# Reading the interface of a minibinder against a JAB domain-containing protein

The starting design is an 82-residue minibinder with three helices, modelled against a JAB domain-containing protein, or possibly just one domain of it.

Target: MNPLRLSARARADLLRARAQAQSAEACGLLVGLRSVDESLVLRAVRVRNRATGERFSLCPGGWMRVERAARRQGLDVLGPWHSHPDQPAIPSQRDLAHGWHERPNLIVGTDGIRGWCDQRELPVRPA

Starting design: SEEVESLKRELGSLLETLGERLAPVARAVREGASDEVEDEAIAAARSTGRQAWEVILQLAAQGAKDAMARGVDTIADHIDLD

Folding the sequences together gives this model.
Amino acid sequence: MNPLRLSARARADLLRARAQAQSAEACGLLVGLRSVDESLVLRAVRVRNRATGERFSLCPGGWMRVERAARRQGLDVLGPWHSHPDQPAIPSQRDLAHGWHERPNLIVGTDGIRGWCDQRELPVRPA
Amino acid sequence: SEEVESLKRELGSLLETLGERLAPVARAVREGASDEVEDEAIAAARSTGRQAWEVILQLAAQGAKDAMARGVDTIADHIDLD
Repeated sequence: MNPLRLSARARADLLRARAQAQSAEACGLLVGLRSVDESLVLRAVRVRNRATGERFSLCPGGWMRVERAARRQGLDVLGPWHSHPDQPAIPSQRDLAHGWHERPNLIVGTDGIRGWCDQRELPVRPA
Repeated sequence: SEEVESLKRELGSLLETLGERLAPVARAVREGASDEVEDEAIAAARSTGRQAWEVILQLAAQGAKDAMARGVDTIADHIDLD
């Protein structure tokens, strides 16, 4: 799984979404460009969370809209993201059970923004 | 260095091309005409965007971090996901 470069706009997207969700989990999709060496996260698009409480589930309609908009602009949907309002950016057992396999996942938590492929942490660098 | 300046010129050309290729696509999407976006136009935008990202990575490898950040921001200026 390739390392991620996080644009300033995508970083701001993630931090804003976490702040706006307060005690709930925000979630969404990462849109950007893949490459052989590093993938670029250009934006983190928020999608309605179907779940309540301390979990997340991406609204399928919102997911499809983001996929279509990205495809028509020649962009890739790299993977999902979600926020932890009160915990570090480490995947829970629920996150691992319901996460996207073999895709980068970003979590924004109390210790910042961290990337994961299943249980393996991925480097996330500024772009 | 001459290599960095050559990469910056290449990036500038790619970003200009990207903007030209994406402006009508983004307009069509906003106006509800996205079904009329041709596959060739999508493929061209994708190819240009990926080439621009590869040049940005080469600039980063040469230590040109300001040029990387500006290039990424310019790519982001051309897209609309709202």

Residues belong to the binder unless marked as the target's. Helix 1 rests against target R72 and Q73. Helix 2 runs from target R71 past D76 to the stretch around E38, where it sets down W53. Helix 3 covers target L40 and L42 and pairs its aspartates with target R9, while the tail lays L81 against target V31 and its neighbors.

Every structure and outcome here comes from prediction, and binding was never measured. Each variant is compared with the working design, the best one up to that point.

## Helix 3, the tail and their neighbors

Q: What does H78→L do to the starting design?

A: It is strongly disfavored by the calculation. H78 only grazes target Q73, and leucine makes no steady contact. Yet the pose shifts: S34 and D35 lose their polar links to target R72, and W53 loses its hydrogen bond to the backbone of target E38. A marginal residue may still influence how the binder sits.

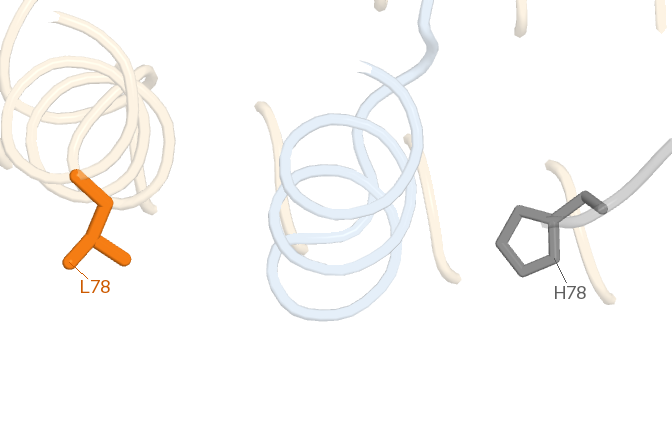
H78→L, with the old binder laid onto the new pose and no target residue near enough to draw; close-ups show old side chains gray, new ones orange and target residues blue. These views use one predicted model apiece and draw its polar contacts as dashes; the text follows the consensus of the predictions, so the two can differ.

Q: How do L22→I and L81→F fare together?

A: The pair is inferior by the score. I22 retains little of leucine's packing against target Q73. F81 keeps target V31, V45 and A69 but trades R43 for A70 and L75. Either change of shape could be responsible.

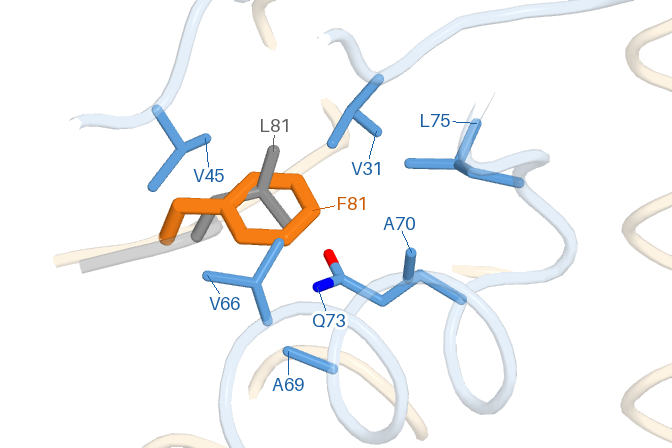
L81→F among target V31, V45, A69, A70 and L75.

Q: What follows from V72→W, A76→D and I79→S?

A: The set is predicted to be very damaging, and the binder can no longer be placed reliably. V72 lay against target S7, L40 and A127, A76 against R9, and I79 against L42 and L75. Added bulk and polarity may disrupt this largely nonpolar surface.

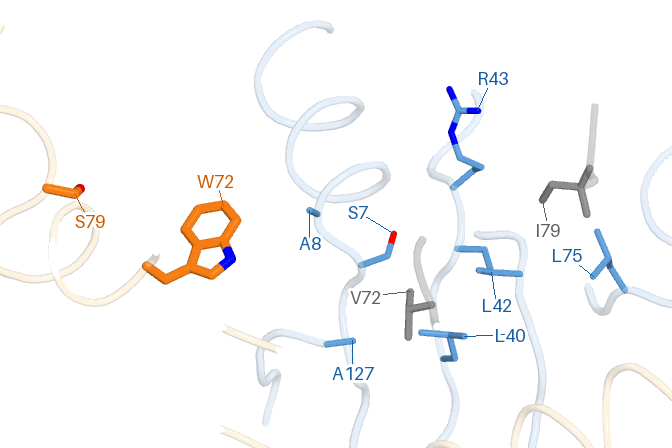
V72→W and I79→S, laid onto the earlier pose near target S7, L40, L42, L75 and A127.

Q: And R46→K with I75→E and D77→N?

A: This variant is far inferior by the score, with an uncertain pose. R46 had paired with target D76, and D77 with target R9. Putting a charge where I75 covered target L33 and L42 is a plausible cost, though the edits cannot be separated.

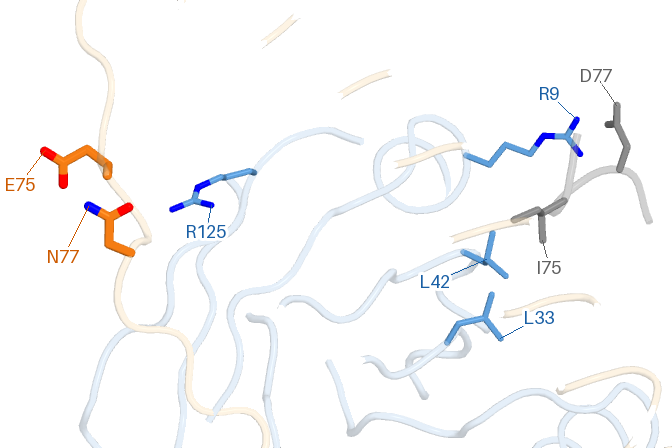
I75→E and D77→N, laid onto the earlier pose near target R9, L33 and L42.

## Around the target's R71–D76 stretch

Q: What is the effect of V29→L in helix 1?

A: The variant is predicted to bind much more weakly. A faint contact with target R72 becomes a faint one with Q73, and S34 even gains a hydrogen bond to target R72. These contacts do not explain the drop.

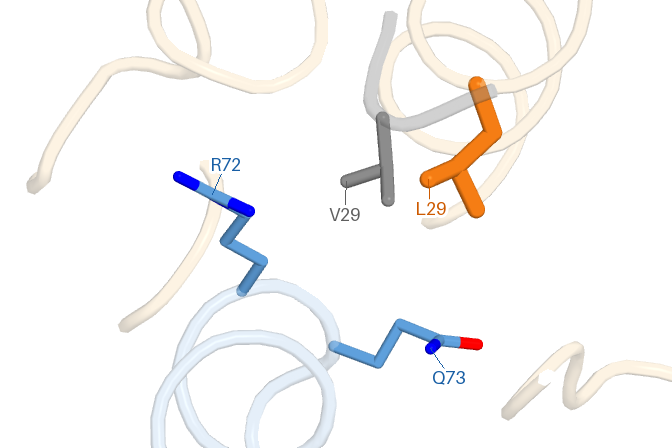
V29→L beside target R72 and Q73.

Q: How does the calculation treat R46→H, I75→Q and D80→W?

A: It strongly disfavors them, finding no dependable pose. The original residues supplied a salt bridge to target D76, packing on target L33 and L42, and a backbone hydrogen bond to target Q73, respectively. A polar residue at 75 again accompanies a large drop, again alongside other edits.

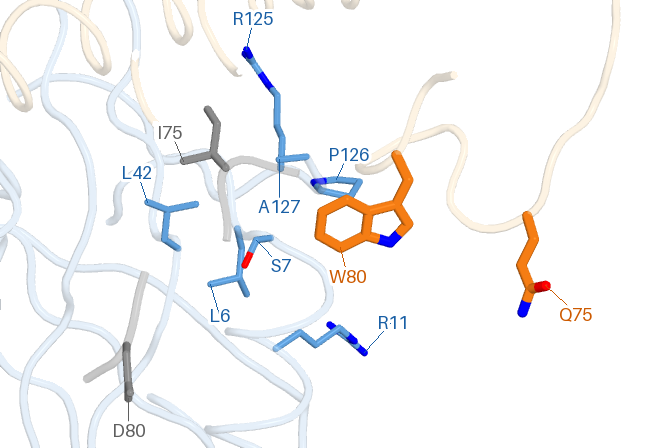
D80→W and I75→Q, laid onto the earlier pose near target S7, L42, P126 and A127.

Q: What happens with R46→S and R50→K?

A: They are predicted to be tolerated, with little net change. Both arginines paired with target D76 but also sat near the positive target R34. K50 keeps a salt bridge, while S46 hydrogen-bonds to the backbone of target G74. Reduced repulsion may offset the loss of R46's bridge and of S34's packing on target R72.

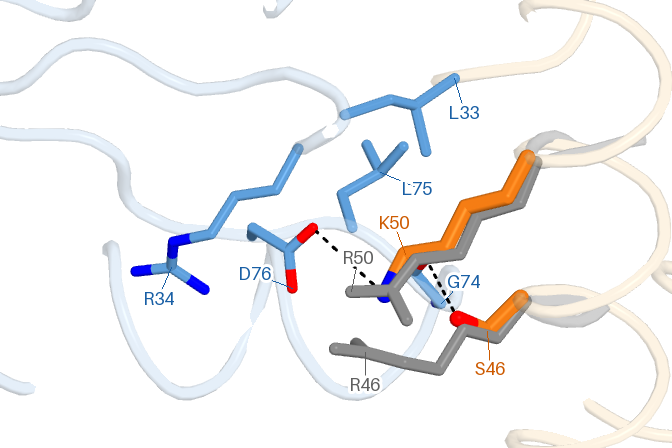
R46→S and R50→K near target R34, G74 and D76.

Q: What about I42→V, R50→K and H78→M?

A: The result is about level by the score. The shorter V42 keeps target R72 but loses R71, and this time K50 forms no salt bridge. M68, I79 and L81 pick up packing on target R5, R43 and A70, respectively, perhaps compensating. M78 skims target Q73 as histidine did, so histidine is not essential there.

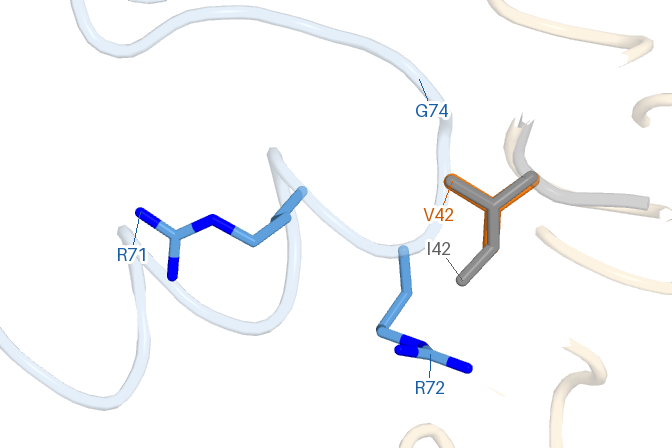
I42→V beside target R71, R72 and G74.

Q: Where do I42→E and D80→L lead?

A: They are computed to be highly unfavorable, leaving the pose unresolved. Glutamate might seem a natural partner for target R71 and R72, but I42 packed against them, and arginine has a nonpolar stem as well as a charged tip. Leucine at 80, where the backbone bonded to target Q73, could equally be at fault.

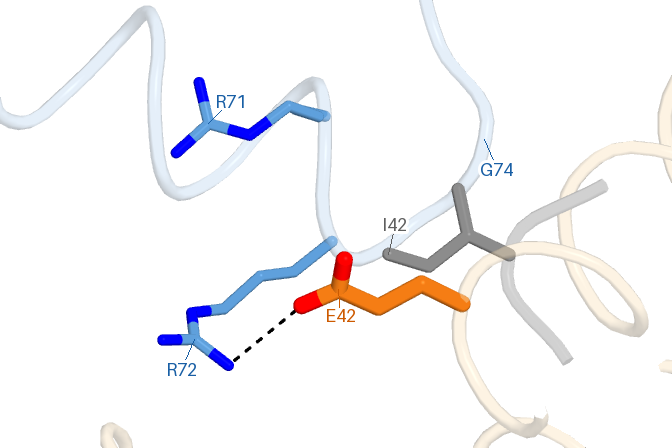
I42→E beside target R71, R72 and G74.

## The flanks of the site

Q: What does L57→Y do at the far end of helix 2?

A: It is predicted to be very damaging. Leucine packs against target E38, and tyrosine reaches D37 as well. The ring may be too bulky beside this loop, although the contacts alone do not show why.

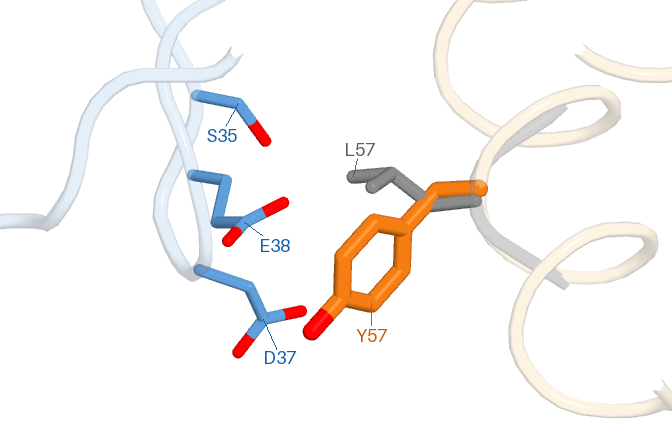
L57→Y near target S35, D37 and E38.

Q: And V25→I, on the opposite flank?

A: The calculation strongly disfavors it and cannot settle on a pose. V25 nestles against target R72 and Q73. Isoleucine adds just one carbon, which suggests very little spare room, either against the target or within the binder.

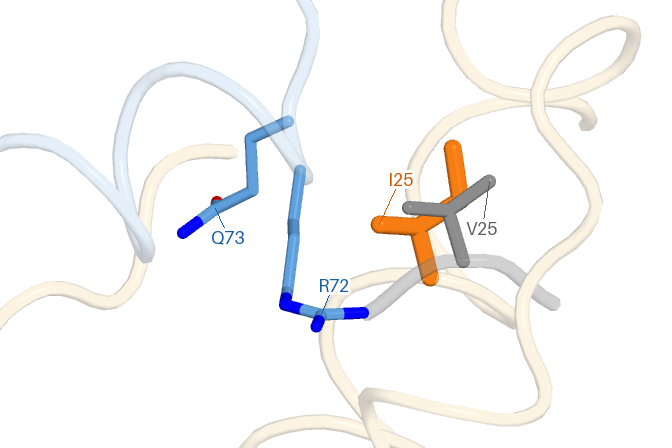
V25→I beside target R72 and Q73.

## The tail and the face over the target's L42

Q: How does D80→N fare?

A: The variant is predicted to bind more tightly and becomes the working design. The backbone hydrogen bond to target Q73 is unchanged, so the contacts offer no explanation. Removing a negative charge while keeping a similar polar shape may suit the tail.

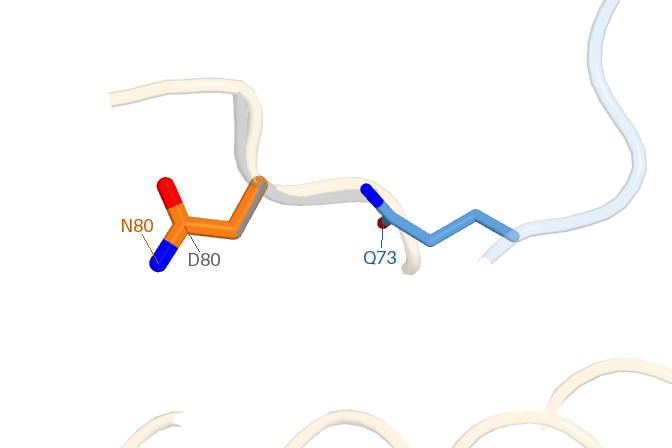
D80→N beside target Q73.

Q: What comes of V72→W, D77→Q and L81→D?

A: They are computed to be highly unfavorable, with no trustworthy placement. The edits enlarge the residue over target L40, remove a charged partner of target R9, and put a charge where leucine met target V31 and A69. Any of these could contribute.

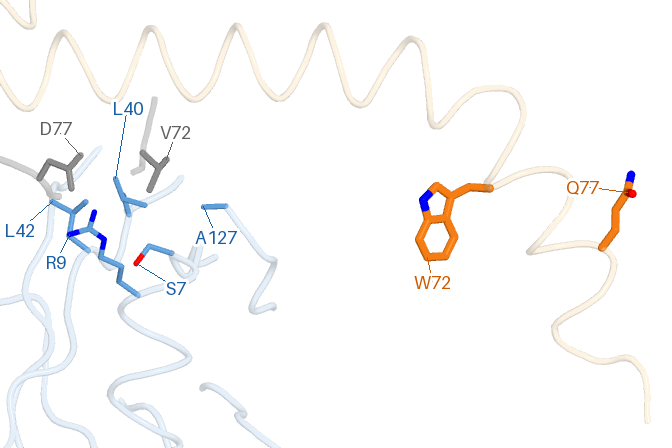
V72→W and D77→Q, laid onto the earlier pose near target S7, R9, L40 and A127.

Q: What do G71→A and A76→N bring?

A: The pair is favored by the calculation, and both edits join the working design. A76 packed only on target R9; asparagine also reaches target L42 and R43 and hydrogen-bonds to the backbone of L42. Strand edges often offer such partners to an amide. A71 makes no steady target contact but may stiffen helix 3, so the credit cannot be divided. K65 also comes near the like-charged target R5.

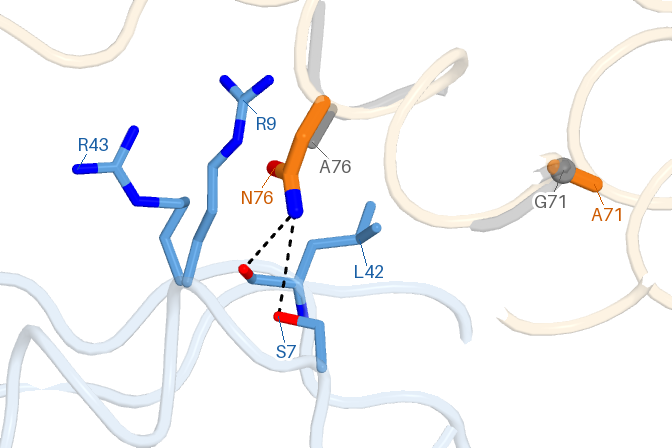
A76→N and G71→A near target S7, R9, L42 and R43.

Q: How do L57→A, A60→T and L81→E compare?

A: They are far inferior by the score, and the pose is uncertain. L57 had packed on target E38, while A60 only brushed target R5. As before, an acid at 81 would face a mostly nonpolar patch, a likely but unisolated cost.

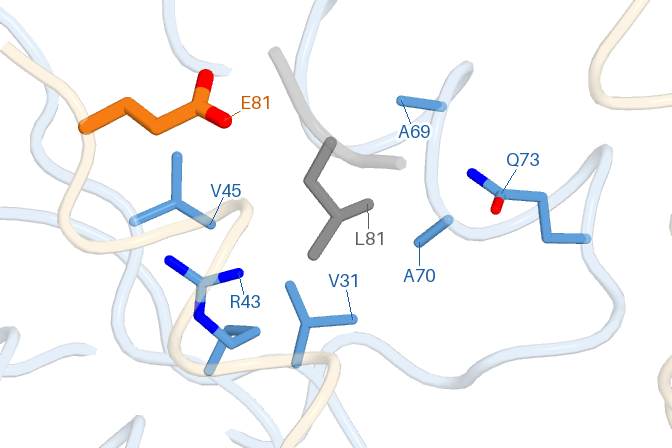
L81→E, laid onto the earlier pose near target V31, R43, V45 and A69.

## Helices 1 and 2 and the outer surface

Q: What is the outcome of S13→E, A26→S and I42→V?

A: They are predicted to be tolerated, without real gain. Positions 13 and 26 stay off the target, and V42 again keeps only target R72. D39 loses a salt bridge to target R71, while K65 is no longer near target R5, changes that may roughly cancel.

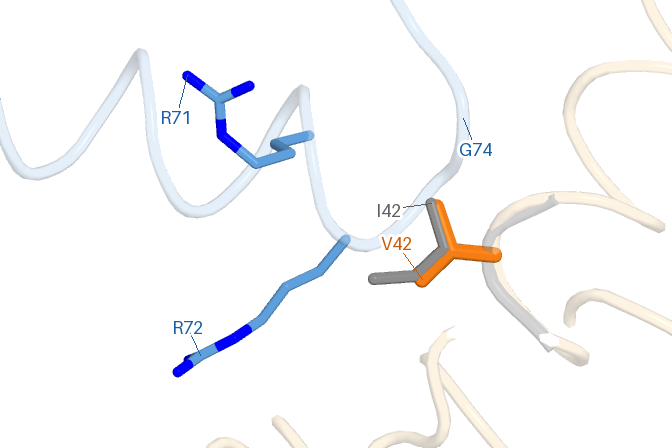
I42→V beside target R71, R72 and G74.

Q: What about E2→P, R30→Q and E40→R?

A: The set is predicted to be advantageous, and all three edits enter the working design. None makes steady target contact before or after, so the effect is presumably indirect. Binder E38 gains a salt bridge to target R72, and W53 gains packing on target L33 and E38. K65 no longer lies near target R5, though L81 loses target V45.

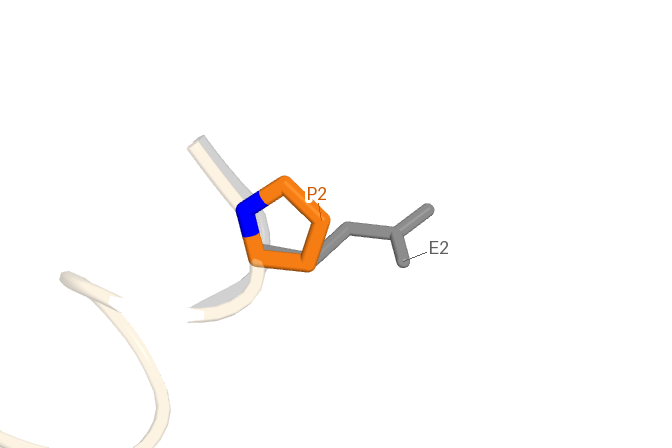
E2→P, with no target residue near enough to draw.

## Near the target's R5 and R34

Q: What does M68→R do in helix 3?

A: This variant is predicted to bind much more weakly. Methionine packs on target R5 and A127. Arginine keeps A127 but brings a positive charge up to R5, and D73 loses its salt bridge with target R9. Repulsion is the likely cause.

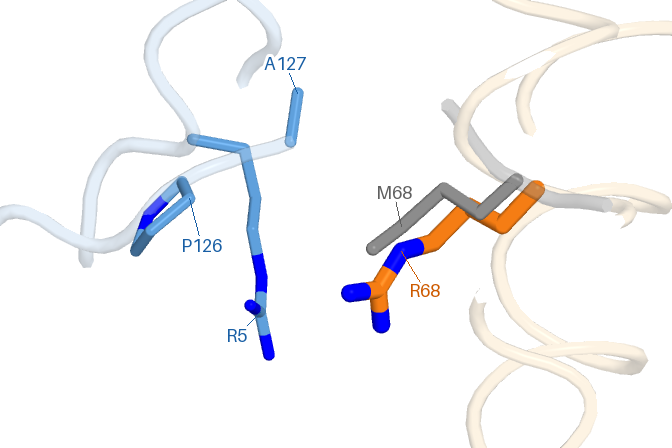
M68→R near target R5, P126 and A127.

Q: How do R50→N and L57→V fare?

A: They are computed to be roughly neutral and are not kept. N50 gives up the bridge to target D76 but also the like-charge contact with target R34, and V57 only brushes target S35 and E38. R46 gains a hydrogen bond to the backbone of target L75 and W53 spreads onto target R34 and S35, perhaps compensating, while V72 loses target A127.

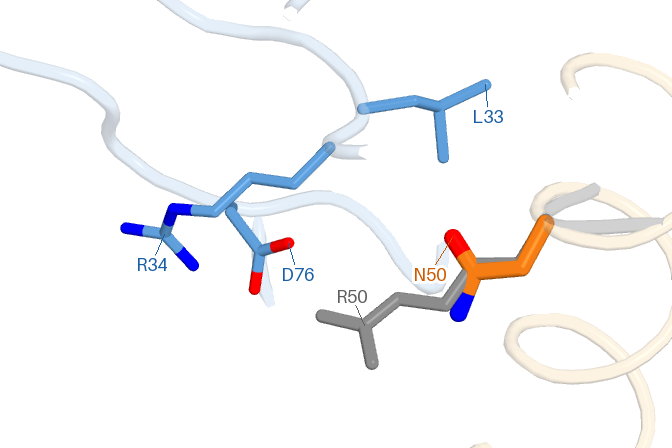
R50→N near target L33, R34 and D76.

## What this target wants

The best design carries E2→P, R30→Q, E40→R, G71→A, A76→N and D80→N. It is far superior to the start by the score, and its interface is predicted with confidence.

Final design: SPEVESLKRELGSLLETLGERLAPVARAVQEGASDEVEDRAIAAARSTGRQAWEVILQLAAQGAKDAMARAVDTINDHINLD

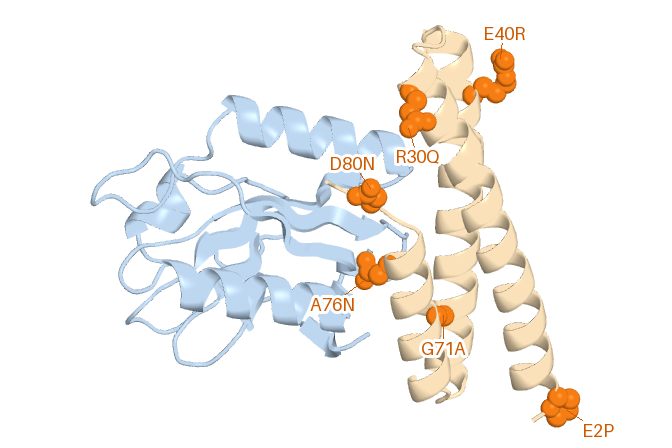
The final complex, with the target pale blue, the binder pale orange and side chains that differ from the start as orange spheres.

The predictions favor closely fitted nonpolar side chains: valines at 25 and 29 by target R72, isoleucine or valine at 42, and a neutral methionine at 68 by target R5. V72, I75 and I79 cover target L40 and L42, and L81 sits by target V31 and A69, though these were changed only in combinations. W53 packs broadly but was never varied.

Around this core, the favored design sets acids against the target's arginines: binder E38 with R72, D39 with R71, and D73 and D77 with R9. It has asparagine at 80, and another at 76 that hydrogen-bonds to target S7 and the backbone of L42. Positions 46 and 50 appear more forgiving, perhaps because attraction to target D76 comes with repulsion from R34.

The predictions argue against extra bulk at 25, 29 or 57, leucine at 78, and positive charge at 68. Less directly, they disfavor tryptophan at 72, polar residues at 75, and acids at 42 or 81.